# A nanobody against bacterial redox-active disulfide protein 2

The surface this nanobody covers on bacterial redox-active disulfide protein 2 consists of a helix, a neighboring strand and the loop that joins them. All structures and binding effects here are model predictions, so experiments could tell a different story.

Target sequence: MLIEVFGPGCAKCETLLRNAKAAVEQSGGDHAVVKISDYAAMAARGILSTPALAIDGQLKFQGKVASPTEILDLIKA

Starting nanobody: QVQLQESGGGLVQAGGSLRVSCAASGRTFDIGLMAWFRQAPGKEREFLAAMFPGGTTRYGDSVRGRFTISRDYAKNSVDLQLDGLRPEDTAVYYCAATDYVVPLRRADLYEYWGQGTQVTVSS

Residues are numbered sequentially along each chain, not by an antibody scheme. Target residues are labeled as such, and all others belong to the nanobody. At the outset, CDR2 gathers around target Glu25 on the helix, while CDR3 lies along target Val33 to Lys35 on the strand. Each mutant is built from the running best and compared with it.

## CDR2 and the helix

What happens with Gly54 to Leu in CDR2 and Arg105 to Ser in CDR3? The calculation favors the pair, which becomes the running best. Leu54 keeps glycine's backbone hydrogen bond to target Glu25 and adds a nonpolar side chain against target Ala22 and Glu25. Position 105 has no lasting contact before or after, so leucine is the likelier contributor, though it is not tested alone.

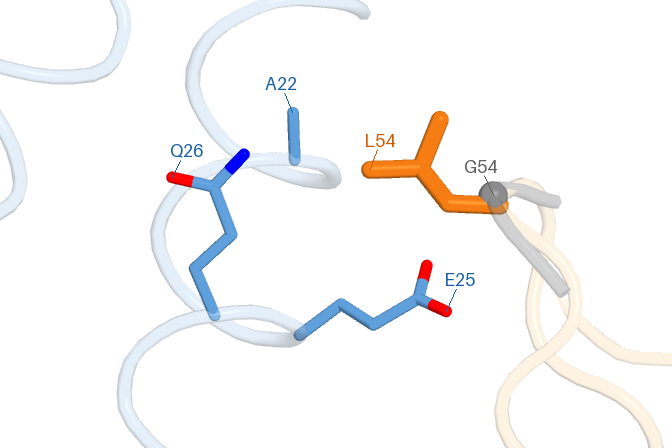
Gly54 to Leu is shown near target Ala22, Glu25 and Gln26, with the old residue gray, the new one orange and the target's residues blue. Dashes in these pictures mark polar contacts in a single prediction; a bond that most other predictions lack is treated as absent in the text.

How do Pro53 to Tyr and Gly55 to Arg fare? They are strongly disfavored, and the mutant cannot be placed reliably on the target. Pro53 only grazes target Glu25, while Gly55 hydrogen-bonds to it through the backbone. Proline's rigidity and glycine's freedom may both help shape this turn.

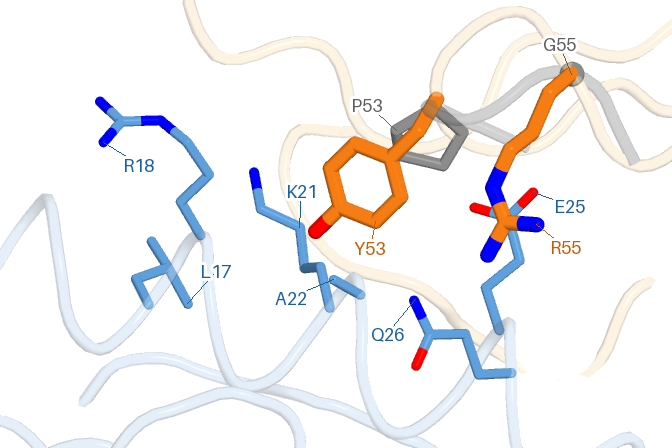
Pro53 to Tyr and Gly55 to Arg are overlaid on the earlier pose, near target Lys21, Ala22 and Glu25.

## Where CDR2 and CDR3 meet the target

What about Phe52 to Tyr, Thr98 to Ser and Val101 to Ile? The calculation strongly favors this mutant, and all three mutations are carried forward. Tyr52 rests against target Glu25 as phenylalanine did, and position 98 stays out of steady contact. Like valine, Ile101 touches target Lys21, Ala32 and Val33 and pairs its backbone with that of target Val33.

The contacts change elsewhere. Ile31 and Leu104 gain backbone hydrogen bonds to target Lys21 and target Asp30, respectively. The nanobody's own Asp30 gives up its bond to target Lys21 and a salt bridge to target Arg18, but escapes the like charge of target Glu14. This mutant alone cannot show which mutation is responsible.

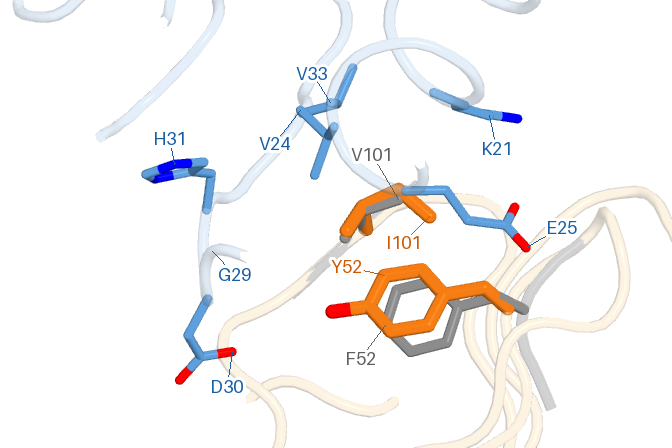
Phe52 to Tyr and Val101 to Ile appear with target Lys21, Glu25 and Val33.

How does the design respond to Pro53 to Ile with Leu54 to Arg? It is heavily disfavored. Ile53 gains a backbone hydrogen bond to target Glu25, and Arg54 keeps leucine's contacts without forming a salt bridge. Meanwhile the bond to target Lys21 passes from Ile31 back to Asp30, suggesting a shift in CDR1.

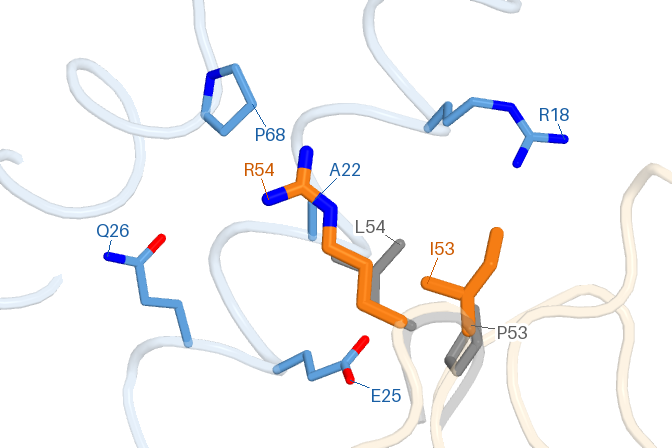
Pro53 to Ile and Leu54 to Arg are drawn with target Arg18, Ala22 and Glu25.

Where do Pro53 to Asn, Ile101 to Phe and Val102 to Thr lead? To a strongly disfavored mutant with no dependable placement. Pro53 and Val102 touch the target only lightly, but Ile101 sits between helix and strand, where a rigid ring may not fit.

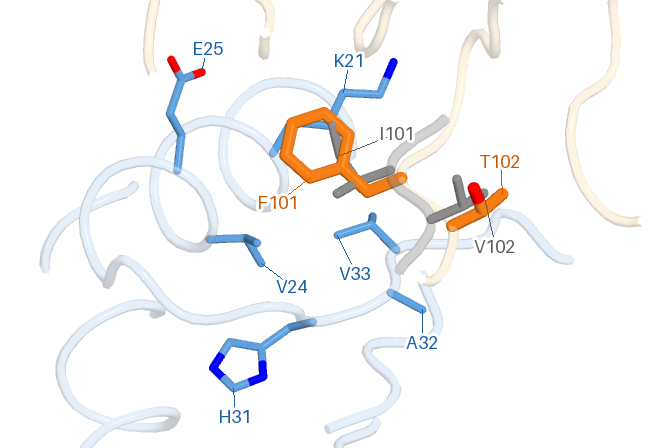
Ile101 to Phe and Val102 to Thr are shown with target Lys21, Ala32 and Val33.

## CDR3 along the strand

What does Tyr100 to Met do by itself? It is favored by the calculation and joins the running best. In the preceding design, tyrosine lies against target Leu17 and Lys35. Methionine keeps target Leu17, leaves target Lys35, and reaches target Lys21, Val33 and Val34. Its flexible, nonpolar chain probably follows the surface between helix and strand more closely than a flat ring can.

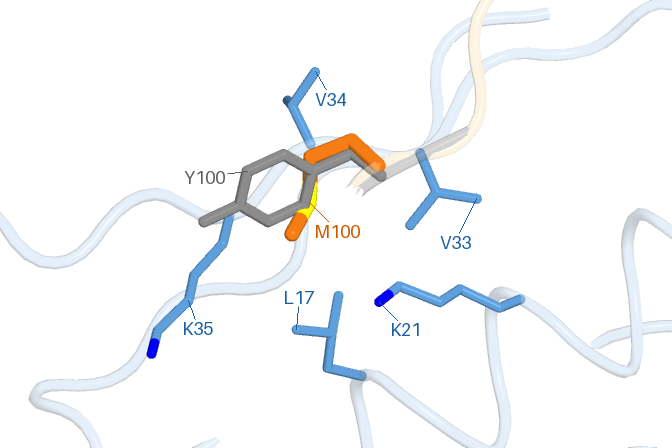
Tyr100 to Met is shown among target Leu17, Lys21, Val33, Val34 and Lys35.

## The contacts around target Glu25 and Lys21

What follows from Tyr52 to Arg, Thr56 to Ile and Asp99 to Glu? The calculation strongly disfavors them and finds no trustworthy pose. Thr56 hydrogen-bonds to target Glu25 through both backbone and side chain, and isoleucine lacks the necessary hydroxyl. The ring at 52 also goes, and Asp99, whose backbone bonds to target Lys21, is lengthened. Any of these could matter.

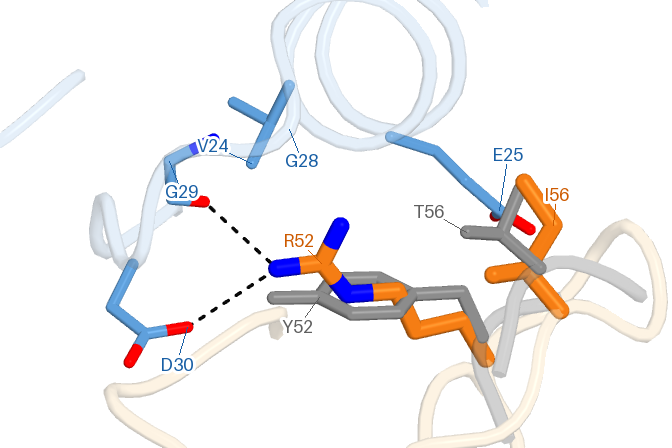
Tyr52 to Arg and Thr56 to Ile appear near target Val24, Glu25 and Gly28.

And Tyr52 to Ser, Pro53 to Leu and Thr56 to Gly? This combination is sharply disfavored, and its position on the target is uncertain. It removes the ring and the threonine that flank target Glu25, along with the proline, plausibly leaving that glutamate poorly supported.

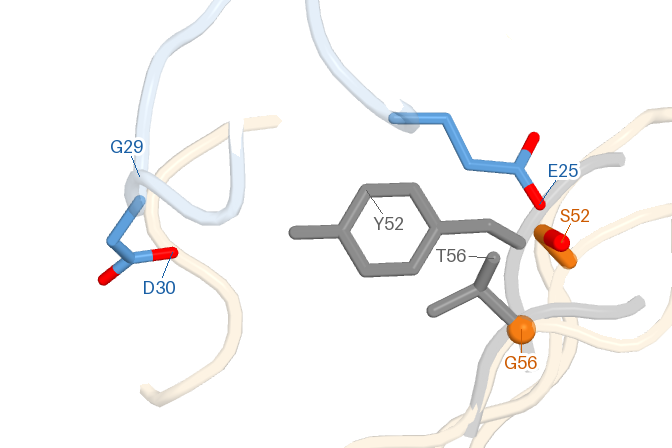
Tyr52 to Ser and Thr56 to Gly are laid onto the earlier pose beside target Glu25, Gly29 and Asp30.

How do Met100 to Gln, Ile101 to Arg and Pro103 to Val compare? They are strongly disfavored, with no reliable pose. Polar groups replace the nonpolar side chains covering target Val33 and the hydrocarbon stem of target Lys21, and arginine could also be repelled by that lysine. Pro103, which skims the target's loop, may matter for CDR3 shape.

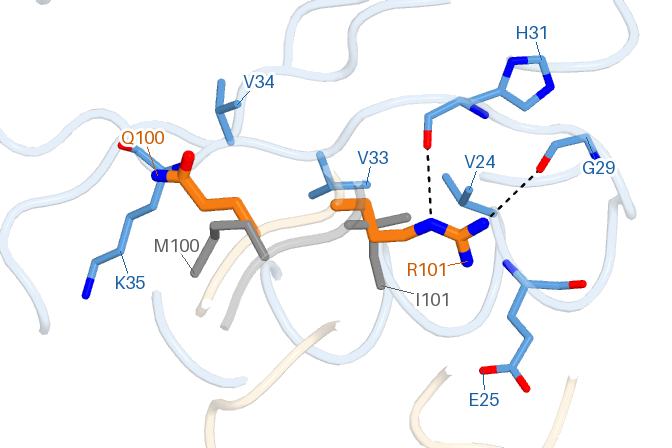
Met100 to Gln and Ile101 to Arg are drawn with target Val24, Val33, Val34 and Lys35.

## The tip and base of CDR2

What is the effect of Leu54 to Tyr with Gly55 to Asn? The calculation disfavors the pair. Both positions keep their backbone bonds to target Glu25, and Tyr54 still covers target Ala22 and Glu25. Farther away, Met100 loses touch with target Lys21, which may reflect a small change in seating.

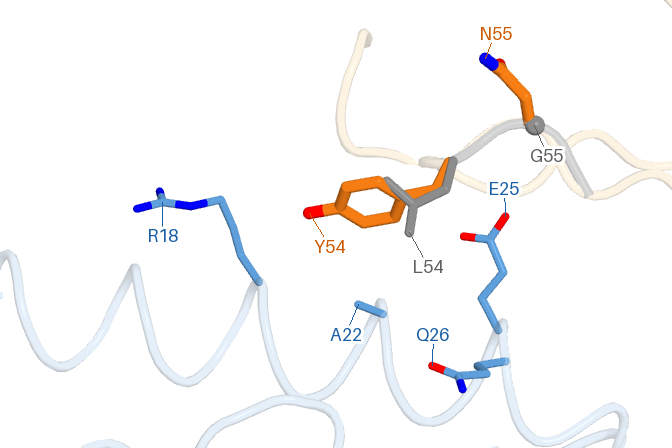
Leu54 to Tyr and Gly55 to Asn are shown by target Ala22, Glu25 and Gln26.

What about Leu54 to Tyr alone? It is disfavored too, so tyrosine carries a cost even without Asn55. The contacts are unchanged and do not explain why, although leucine may simply fit better over the small target Ala22.

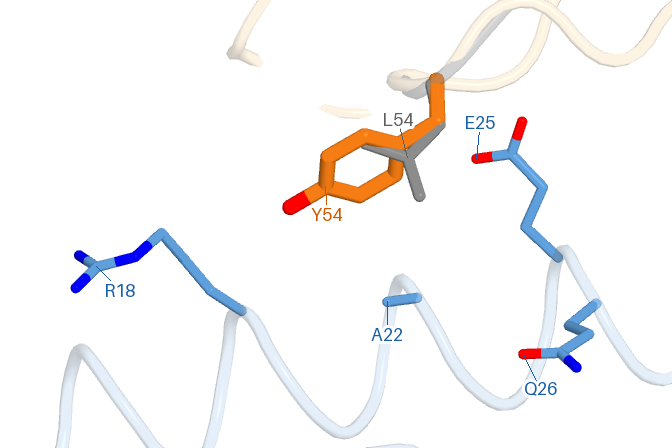
Leu54 to Tyr is shown with target Arg18, Ala22 and Glu25.

How does Arg58 to Leu turn out? This single mutation is strongly disfavored. Arginine only brushes target Gly28, and leucine makes no steady contact, yet the effects spread. Met100 trades target Lys21 for target Lys35, Ile31 loses its bond to target Lys21, and Asp30 takes that bond while returning near the like-charged target Glu14. Arg58 may help set how the whole nanobody sits.

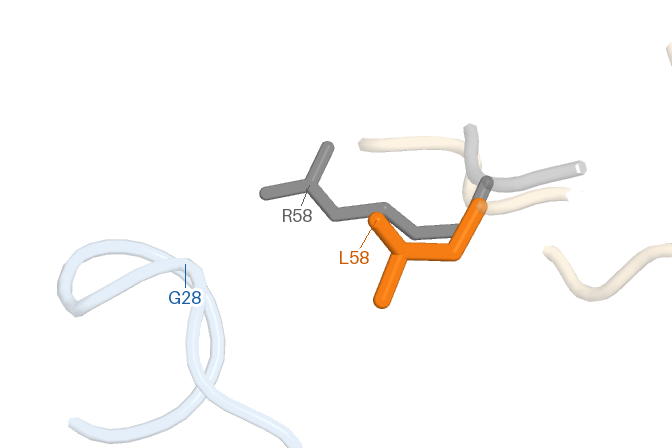
Arg58 to Leu is drawn beside target Gly28.

## The CDR loops across helix and strand

What comes of Tyr52 to Leu, Asp99 to Ala and Val102 to Tyr? The mutant is heavily disfavored, and the model cannot settle on a pose. It removes the ring beside target Glu25, trims a residue whose backbone bonds to target Lys21, and adds bulk where valine skims target Asp30 to Ala32. These effects cannot be separated.

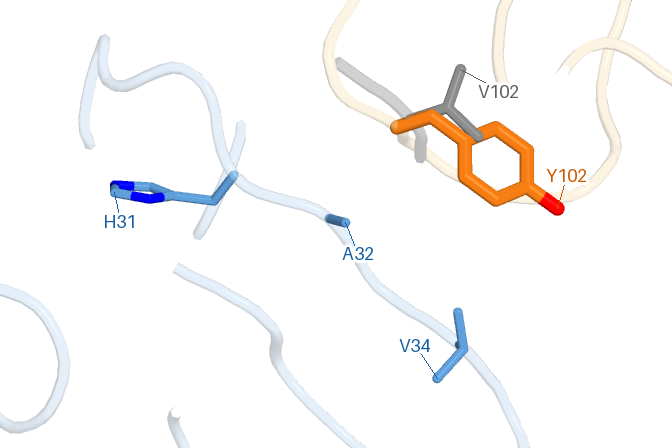
Val102 to Tyr appears with target His31, Ala32 and Val34.

How are Tyr52 to Trp, Leu54 to Ile and Gly55 to Lys received? The calculation strongly disfavors them, leaving the placement unresolved. All three original residues contact target Glu25. A larger ring, branching nearer the backbone and the loss of glycine could each distort that arrangement, whatever attraction lysine offers.

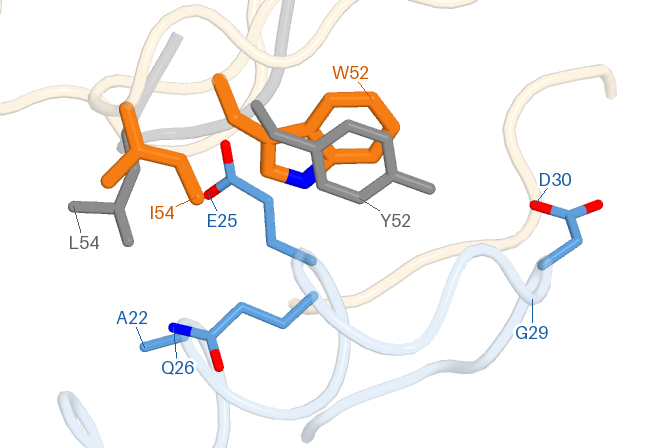
Tyr52 to Trp and Leu54 to Ile are superposed on the earlier pose near target Ala22, Glu25 and Gln26.

What happens with Pro53 to Ala, Leu54 to Asn and Pro103 to Ser? They are disfavored by a wide margin, with no credible pose. The prolines make little contact, but replacing them may loosen both loops, and asparagine puts a polar group where leucine covers target Ala22.

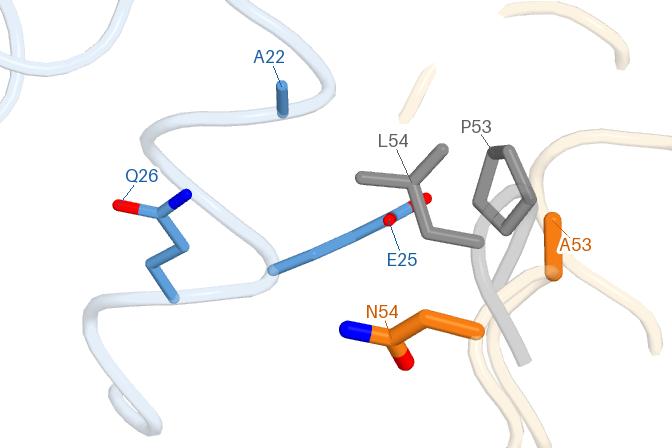
Pro53 to Ala and Leu54 to Asn are shown near target Ala22, Glu25 and Gln26.

And Tyr52 to Trp paired with Ile101 to Gln? The calculation strongly disfavors this pair and cannot place it with confidence. Tryptophan may crowd target Glu25, while glutamine brings an amide to isoleucine's nonpolar seat against target Lys21 and Val33.

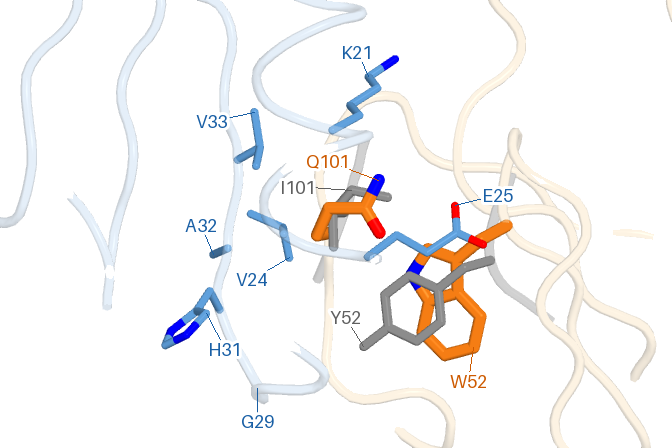
Tyr52 to Trp and Ile101 to Gln are drawn with target Lys21, Glu25 and Val33.

What do Ile31 to Leu and Asp99 to Thr do? Together they are strongly disfavored. Thr99 preserves the backbone bond to target Lys21, but Leu31 loses its own, and Met100 also slips off that lysine. Side chains can probably influence a backbone bond by positioning the loop that carries it.

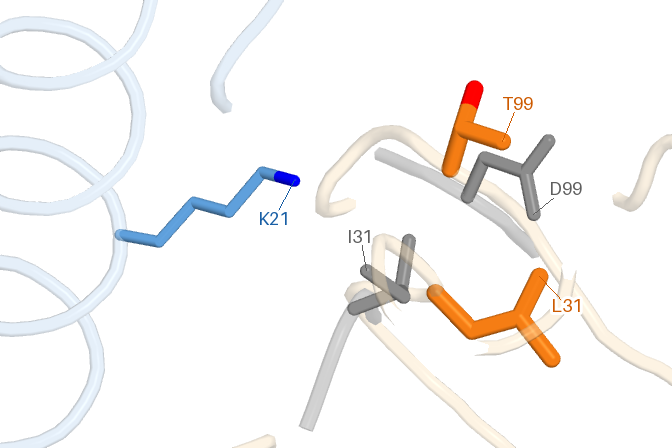
Ile31 to Leu and Asp99 to Thr appear around target Lys21.

How does Ile101 to Val, a return to the starting residue, perform? It is strongly disfavored by the calculation. Valine retains the contacts with target Lys21 and Val33, including the backbone pairing. However, Ile31 and Met100 lose target Lys21, while Asp30 bonds to it and again approaches target Glu14. Isoleucine's extra carbon appears to support the wider arrangement, and probably contributed to the earlier gain when it arrived with Tyr52 and Ser98.

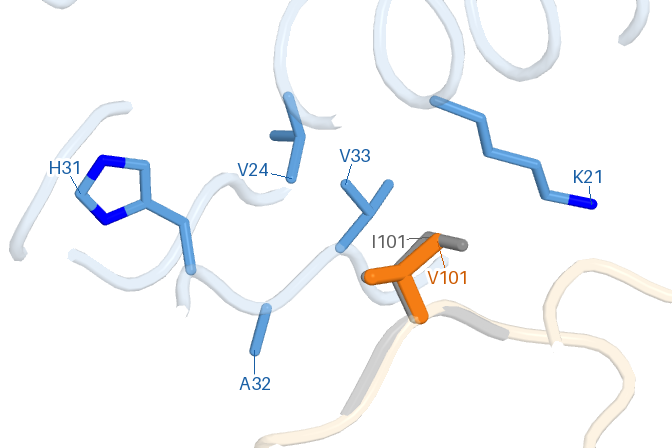
Ile101 to Val is shown with target Lys21, Val24 and Val33.

What is the result of Gly55 to Tyr with Leu104 to Lys? The calculation heavily disfavors it. Both positions keep their backbone bonds, to target Glu25 and target Asp30 respectively, and Lys104 adds a salt bridge to that aspartate. Yet Ile31 and Met100 lose target Lys21, a loss the new charge pair apparently does not offset.

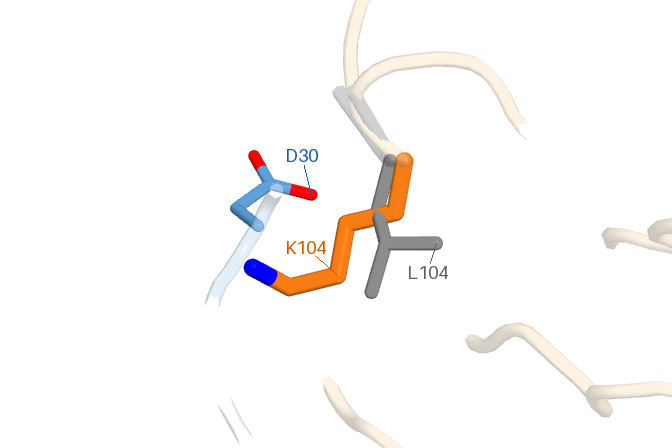
Leu104 to Lys is drawn beside target Asp30.

## The whole interface

The best design overall carries Phe52 to Tyr, Gly54 to Leu, Thr98 to Ser, Tyr100 to Met, Val101 to Ile and Arg105 to Ser. The calculation strongly favors it over the start and predicts its interface with confidence.

Final nanobody: QVQLQESGGGLVQAGGSLRVSCAASGRTFDIGLMAWFRQAPGKEREFLAAMYPLGTTRYGDSVRGRFTISRDYAKNSVDLQLDGLRPEDTAVYYCAASDMIVPLSRADLYEYWGQGTQVTVSS

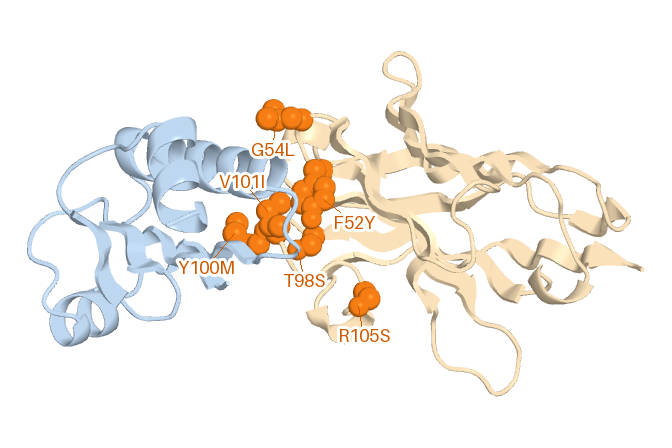
The final complex shows the target in pale blue and the nanobody in pale orange, with side chains that differ from the start as orange spheres.

The predictions favor nonpolar side chains of the right size between helix and strand: flexible methionine at 100, and isoleucine at 101, whose backbone pairs with target Val33. Around target Glu25, they favor leucine over tyrosine at 54, in a loop that keeps Tyr52, Pro53, Gly55 and the hydroxyl of Thr56, though those four are only changed in combinations. Backbone bonds from Ile31 and Asp99 to target Lys21, and from Leu104 to target Asp30, complete the interface.

The predictions argue against shortening Ile101, replacing Arg58 with leucine, and combinations that remove the loop prolines or put polar groups at 100 and 101. No mutant that adds a positive charge near the target's acidic residues is favored. What the calculation prefers is a close fit around target Lys21 and Glu25, with the nanobody's Asp30 kept away from target Glu14.